# Substitutions in a nanobody against pyridoxamine 5'-phosphate oxidase

The surface covered by this nanobody (VHH) on Salinicoccus pyridoxamine 5'-phosphate oxidase comprised the N-terminal helix, the C-terminal strand and a neighbouring, largely acidic patch.

Target sequence: METKKLMDEIDLILHTSKVGTMSTSSSPTVSEYMTYYIKDYALYTETEKNSPIISGIEHNPLVQITLGSDEQSDNHLEIMGETEVVTDREIIDWLAQEKGPLTVAADMVMLKIMALKVKLVGE

Starting nanobody: EVQLVESGGGVVQPGGSLRLSCAASGFTSGFSTWYWYRQAAGIERELIASISDEGYLKYADSVKGRFTISRDNSENTMYLQMNSLRAEDTGLYYCVKFDIGGPRARNFEVNFHWGQGTLVTVSS

Here is the predicted structure of the unmutated complex.
Amino acid sequence: METKKLMDEIDLILHTSKVGTMSTSSSPTVSEYMTYYIKDYALYTETEKNSPIISGIEHNPLVQITLGSDEQSDNHLEIMGETEVVTDREIIDWLAQEKGPLTVAADMVMLKIMALKVKLVGE
Amino acid sequence: EVQLVESGGGVVQPGGSLRLSCAASGFTSGFSTWYWYRQAAGIERELIASISDEGYLKYADSVKGRFTISRDNSENTMYLQMNSLRAEDTGLYYCVKFDIGGPRARNFEVNFHWGQGTLVTVSS
């Protein structure tokens, strides 16, 4: 597969699939369904600050993400990434706009996931 | 073994210039986009510039007009010319390049390789 075609397919799934599973690299592994937003080749999501996800990534920032529609296609992405807490005010404002009008829980944490490996998996 | 090695960081006064270099070795694909990221203390990593195989350039708004990305394919090296440096440009600068699995790879994998970073400090 040509590199451009591979990157286009990955980009398609990233922009058409909003929900996926995040699994921590902690012991025990913690998994949660999350909504993802894409900007500048990074994934963004949010969770509660007391979520086991937050505890898991404090120990080890590496996560595995599965992203794709099971009902529409066998193709999906398996992403290994490194998490960071979002502190940039412009990014926080952008995410708030993407989510729509506010019903904000005061204790949410926004996460940025920098991809280390992206695997396109077909069945 | 795939390696990316950044160099050229240092201490510079506001308004000064630095040129960063990133030398790549061990990549099995010759077809890839190069990226510069930076990370200030306590802040997430930020994409600041990229150059595609086709030569398309992209810059973050915060560096447009001050930074110039370029590459030398014969030396397998990418550069970042940083002019008119400001205190907020202080941070650890990373070179990033992706690789596709070798000629025998059956999986459709993109691997993003990160350098160790080179420190830029802008202070009086």

Residues are numbered sequentially along each chain, not by an antibody scheme. In the starting complex, the binder's CDR3 ran along the target's C-terminal strand, with Phe108, Val110 and Phe112 making backbone hydrogen bonds to target Leu120, Val118 and Leu116, respectively. Binder Phe31, Phe98 and Ile100 lay against the helix, while framework Arg45 formed salt bridges with target Glu82 and Glu84.

Structures and outcomes alike were computed, with a model rather than an assay deciding each comparison.

## 1. I100Y

Within the binder, the I100Y substitution decreased predicted affinity for the target. Ile100 in CDR3 had rested against Thr3 and Leu6 of the target helix. The variant could not be placed reliably, so a poor fit of the larger, more polar tyrosine was only an inference.

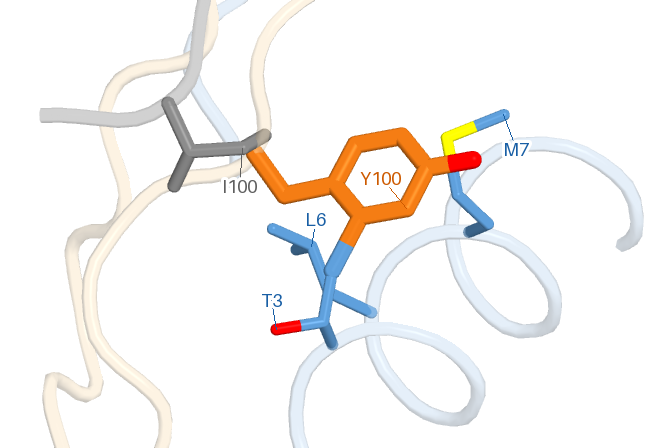
I100Y beside target Thr3, Leu6 and Met7, with the old side chain in gray, the new one in orange and target residues in blue. Only one of the repeated predictions is pictured each time, with dashes for its possible hydrogen bonds; the text counts only contacts that most of the models share.

## 2. F108V

Model output for F108V indicated impaired binding. The ring of binder Phe108 had contacted target Met1 and Leu6, and no dependable arrangement emerged with valine. Although hydrophobic and well suited to strands, valine may have been too short to reach the helix.

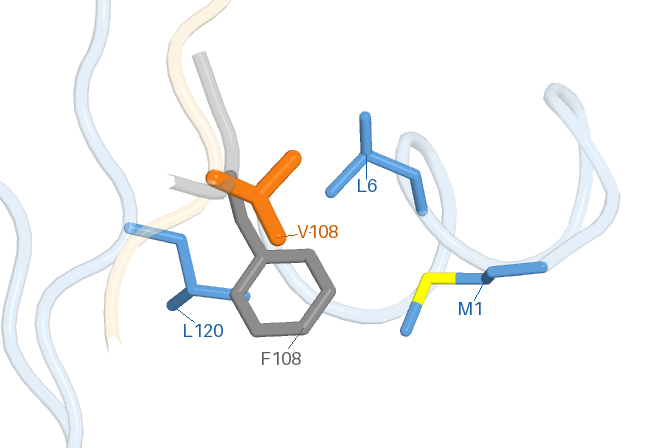
F108V with target Met1, Leu6 and Leu120.

## 3. F108M

For F108M, the call was that predicted binding stayed flat. Binder Met108 kept the contact with target Leu6 and the backbone hydrogen bond to Leu120, but lost the contact with Met1. A long, flexible nonpolar chain could apparently stand in for the ring. The starting design remained the current lead.

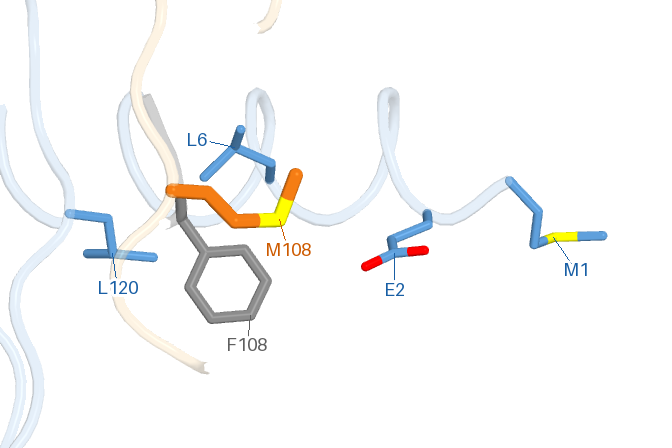
F108M with target Met1, Glu2, Leu6 and Leu120.

## 4. I100S

With I100S, the binder was predicted to grip the target less well. Its position on the target became uncertain. Serine is small and polar, and probably could not replace the nonpolar surface that isoleucine had presented to target Thr3 and Leu6.

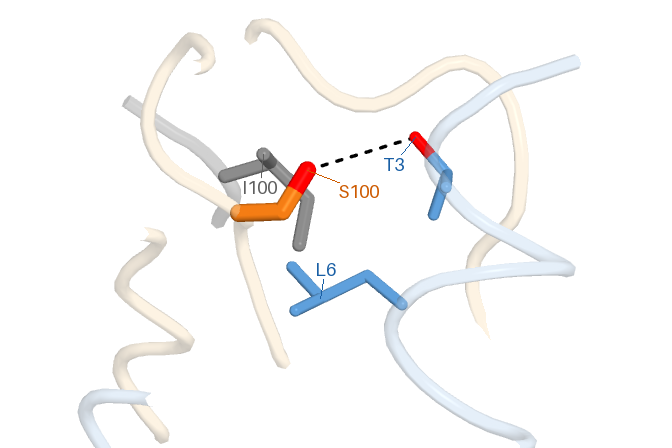
I100S with target Thr3 and Leu6.

## 5. F112Y

The F112Y substitution greatly decreased the binder's computed affinity. Phe112, late in CDR3, had packed against target Ala115 and Leu116 while pairing with the Leu116 backbone. The variant gave no trustworthy geometry. Because tyrosine adds only a hydroxyl, the site may have lacked either room or a hydrogen-bond partner at the ring's tip.

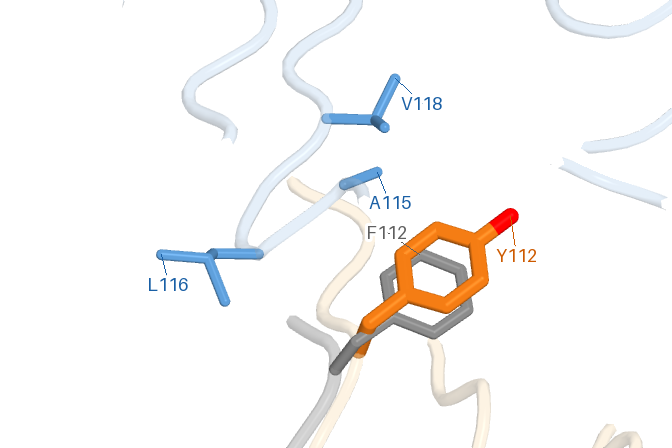
F112Y with target Ala115, Leu116 and Val118.

## 6. I100N

For I100N, the model reported severely impaired binding, and the new contacts could not be established. Asparagine is close to isoleucine in size, which suggested that its polar amide, rather than its bulk, was unsuited to the site by target Thr3 and Leu6.

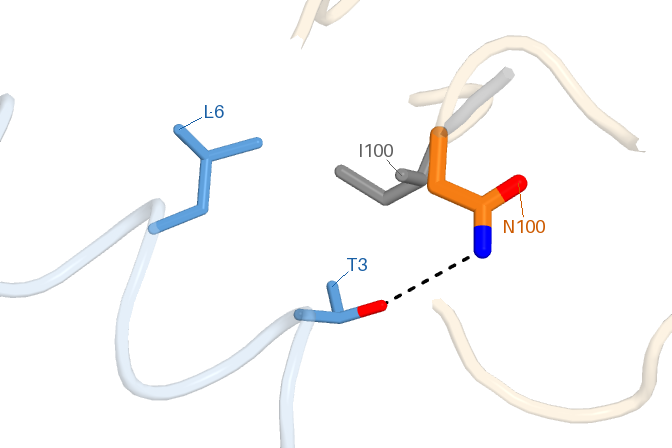
I100N with target Thr3 and Leu6.

## 7. F112S

The call for F112S was that predicted binding fell sharply. No well-defined complex was obtained, but removing the ring presumably sacrificed the packing against target Ala115 and Leu116. Together with trial 5, this pointed to a closely fitted, nonpolar site.

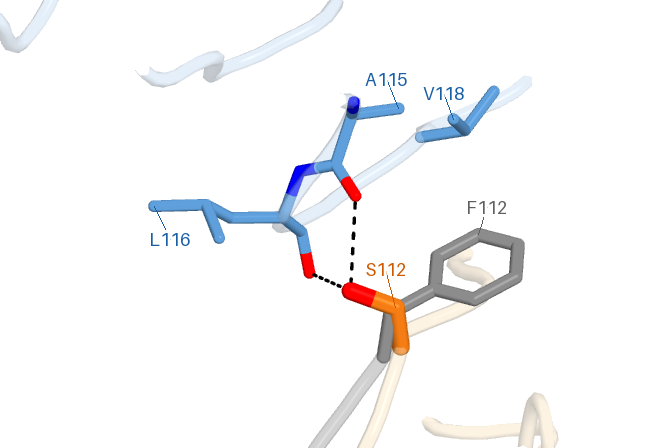
F112S with target Ala115, Leu116 and Val118.

## 8. E109Y

With E109Y, the binder's modelled grip was far weaker. Glu109 in CDR3 had lain against target Lys119 and formed a salt bridge with it, which neutral tyrosine cannot do. The variant's placement was too uncertain to distinguish the cost of losing the charge from that of adding a bulky ring.

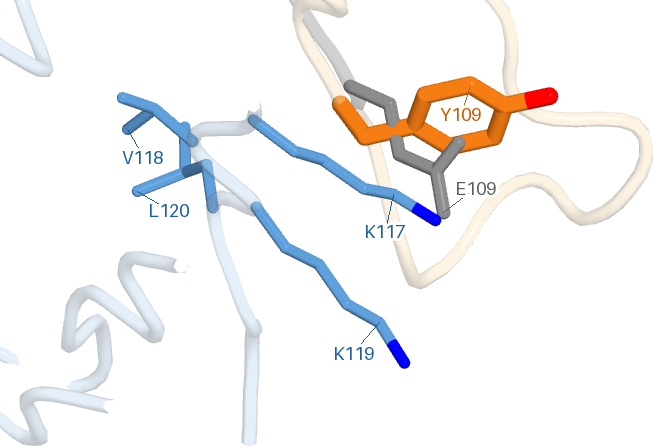
E109Y with target Lys117, Val118, Lys119 and Leu120.

## 9. I100W

Introducing I100W greatly decreased predicted affinity. The model did not settle on a binding mode. Tryptophan is hydrophobic, but its broad indole was plausibly too large for the space isoleucine had occupied beside target Thr3 and Leu6.

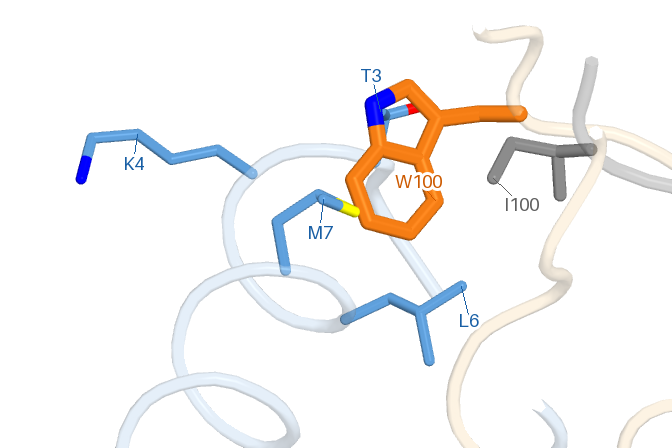
I100W laid onto the earlier design's pose, with target Thr3, Lys4, Leu6 and Met7.

## 10. N107I

Model output for N107I showed improved binding. Asn107 in CDR3 had made no persistent contact, whereas isoleucine packed against Lys119 and Val121 on the target strand. Its branched, nonpolar side chain favors extended backbones and probably complemented both the valine and the aliphatic stem of the lysine.

The salt bridge from binder Glu109 to target Lys119 disappeared, suggesting that its loss alone did not explain trial 8. The N107I variant became the current lead.

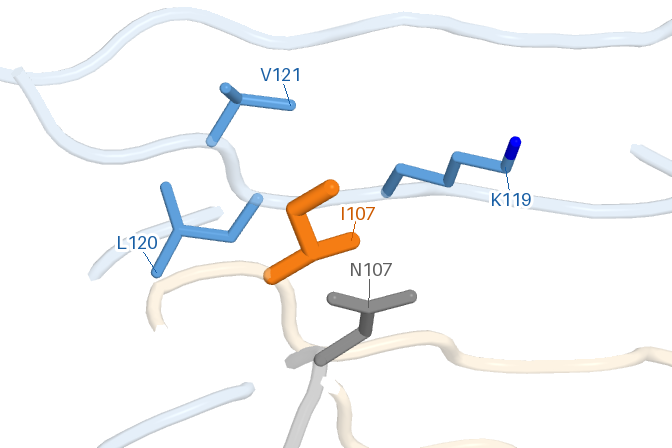
N107I with target Lys119, Leu120 and Val121.

## 11. F108Y

For F108Y, the call was that predicted binding rose. Binder Tyr108 preserved the packing against target Met1 and Leu6 and the backbone pairing with Leu120, and added a hydrogen bond to the Met1 backbone. The gain likely came from a hydroxyl that found a partner without displacing the ring. F108Y joined N107I in the current lead.

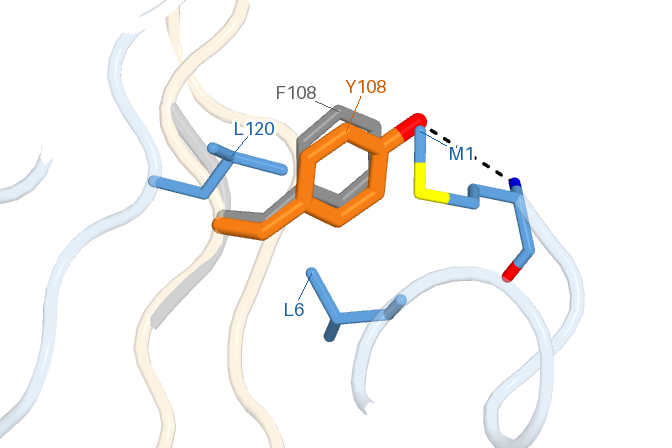
F108Y with target Met1, Leu6 and Leu120.

## 12. F31S

With F31S, the binder was predicted to grip the target better. Both the old and new CDR1 residues touched target Thr3, and elsewhere binder Phe112 lost its contact with target Ala115. These contacts did not explain the improvement. F31S was carried forward with N107I and F108Y.

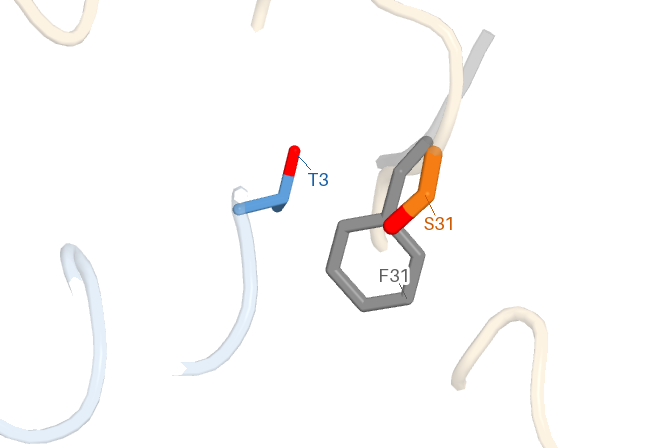
F31S with target Thr3.

## 13. I100W

Within the updated binder, I100W again greatly decreased computed affinity. As in trial 9, no reliable arrangement replaced the isoleucine's packing against target Thr3 and Leu6. The intervening substitutions had apparently not made the indole any easier to accommodate.

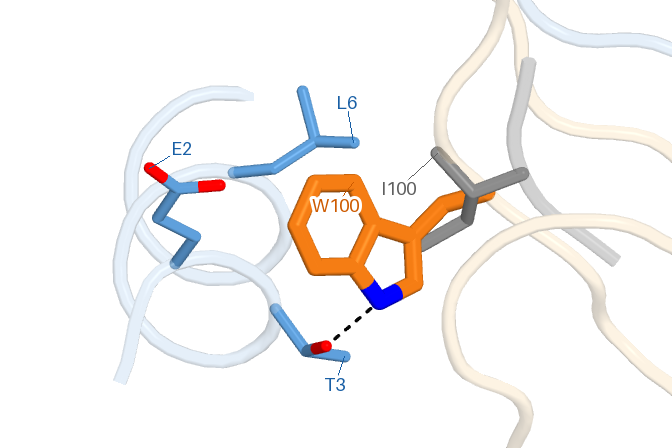
I100W with target Glu2, Thr3 and Leu6.

## 14. T33I

For T33I, the model reported impaired binding. Thr33 in CDR1 had lacked a stable contact, while isoleucine reached target Thr3 and Met7. Binder Ser31 gained a hydrogen bond to target Thr3, binder Ile43 met target Trp94, and binder Tyr37 shifted from target Met114 to Asp40.

However, target Glu84 lost its hydrogen bond from binder Gln39 and its packing with binder Glu44. Added bulk at the helix may have repositioned the nanobody at the expense of more useful framework contacts. The substitution was not retained.

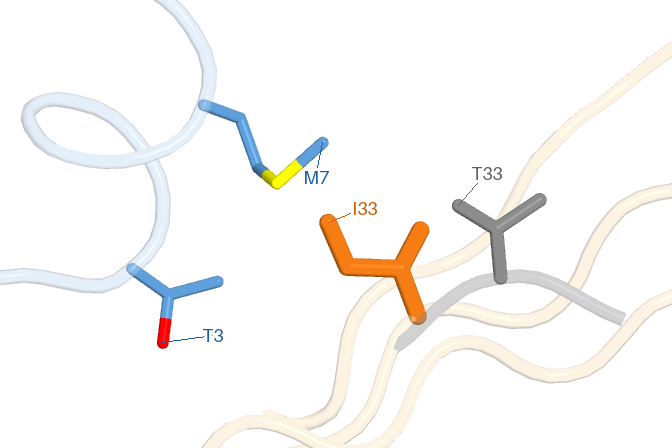
T33I with target Thr3 and Met7.

## 15. F98M

The call for F98M was that predicted binding went down. In the current lead, Phe98 of CDR3 lay against target Thr3 and Met7, whereas methionine only grazed Met7. Binder Phe112 regained contact with target Ala115, but this apparently did not compensate for losing the ring's broad coverage of the helix.

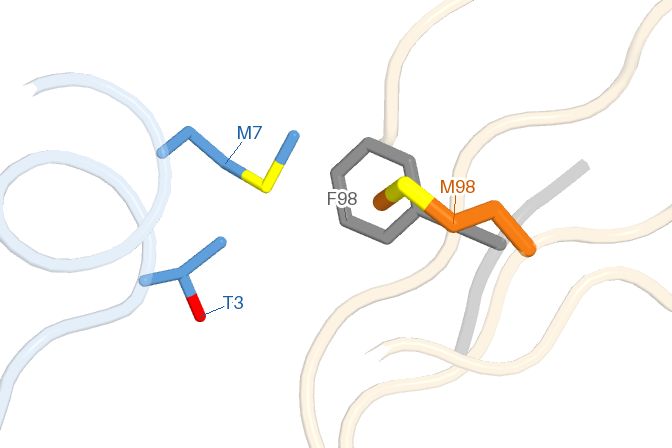
F98M with target Thr3 and Met7.

## 16. I107V

With I107V, the binder's modelled grip was about the same. Valine contacted target Lys119 and Val121 just as isoleucine had, suggesting that a smaller branched, nonpolar side chain was sufficient. The current lead kept Ile107.

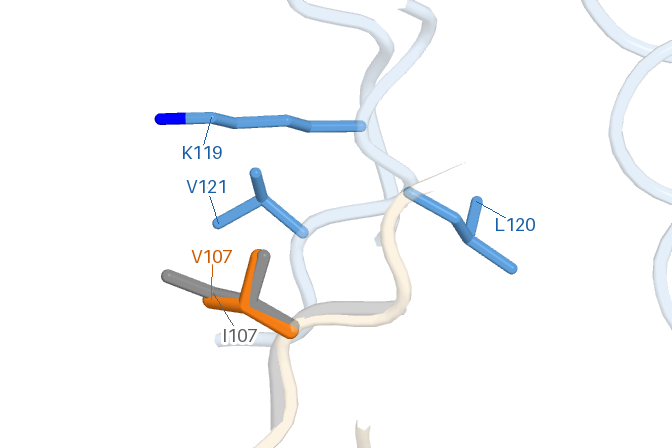
I107V with target Lys119, Leu120 and Val121.

## Final design and target preferences

The best design, F31S/N107I/F108Y, was predicted to bind far better than the starting nanobody, with moderate confidence in its modelled interface.

Final sequence: EVQLVESGGGVVQPGGSLRLSCAASGFTSGSSTWYWYRQAAGIERELIASISDEGYLKYADSVKGRFTISRDNSENTMYLQMNSLRAEDTGLYYCVKFDIGGPRARIYEVNFHWGQGTLVTVSS

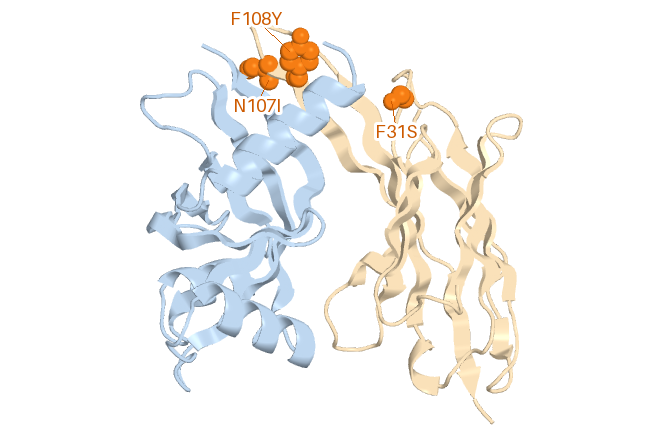
The whole final complex, with the target in pale blue, the binder in pale orange and the side chains changed by F31S/N107I/F108Y as orange spheres.

The predictions favored a CDR3 that paired with the target's C-terminal strand through the backbones of Arg106, Tyr108, Val110 and Phe112. Along this binder segment, they favored isoleucine or valine at 107, phenylalanine at 112, and a long or aromatic side chain at 108, with tyrosine the best of those tried. Against the target helix, they favored the binder's aromatic Phe98 and compact, aliphatic Ile100. Serine outperformed phenylalanine at binder position 31 for reasons that remained unclear.

On the acidic patch, binder Gln39, Glu44 and Arg45 engaged the region around target Glu84, and binder Lys58 paired with target Asp40. These positions were never varied, so their individual importance was not established.

The predictions disfavored polar or bulky aromatic residues at binder position 100, tyrosine or serine at 112, valine at 108, tyrosine in place of Glu109 and methionine at 98. They also disfavored isoleucine at 33, where added contact with the helix came with lost framework contacts.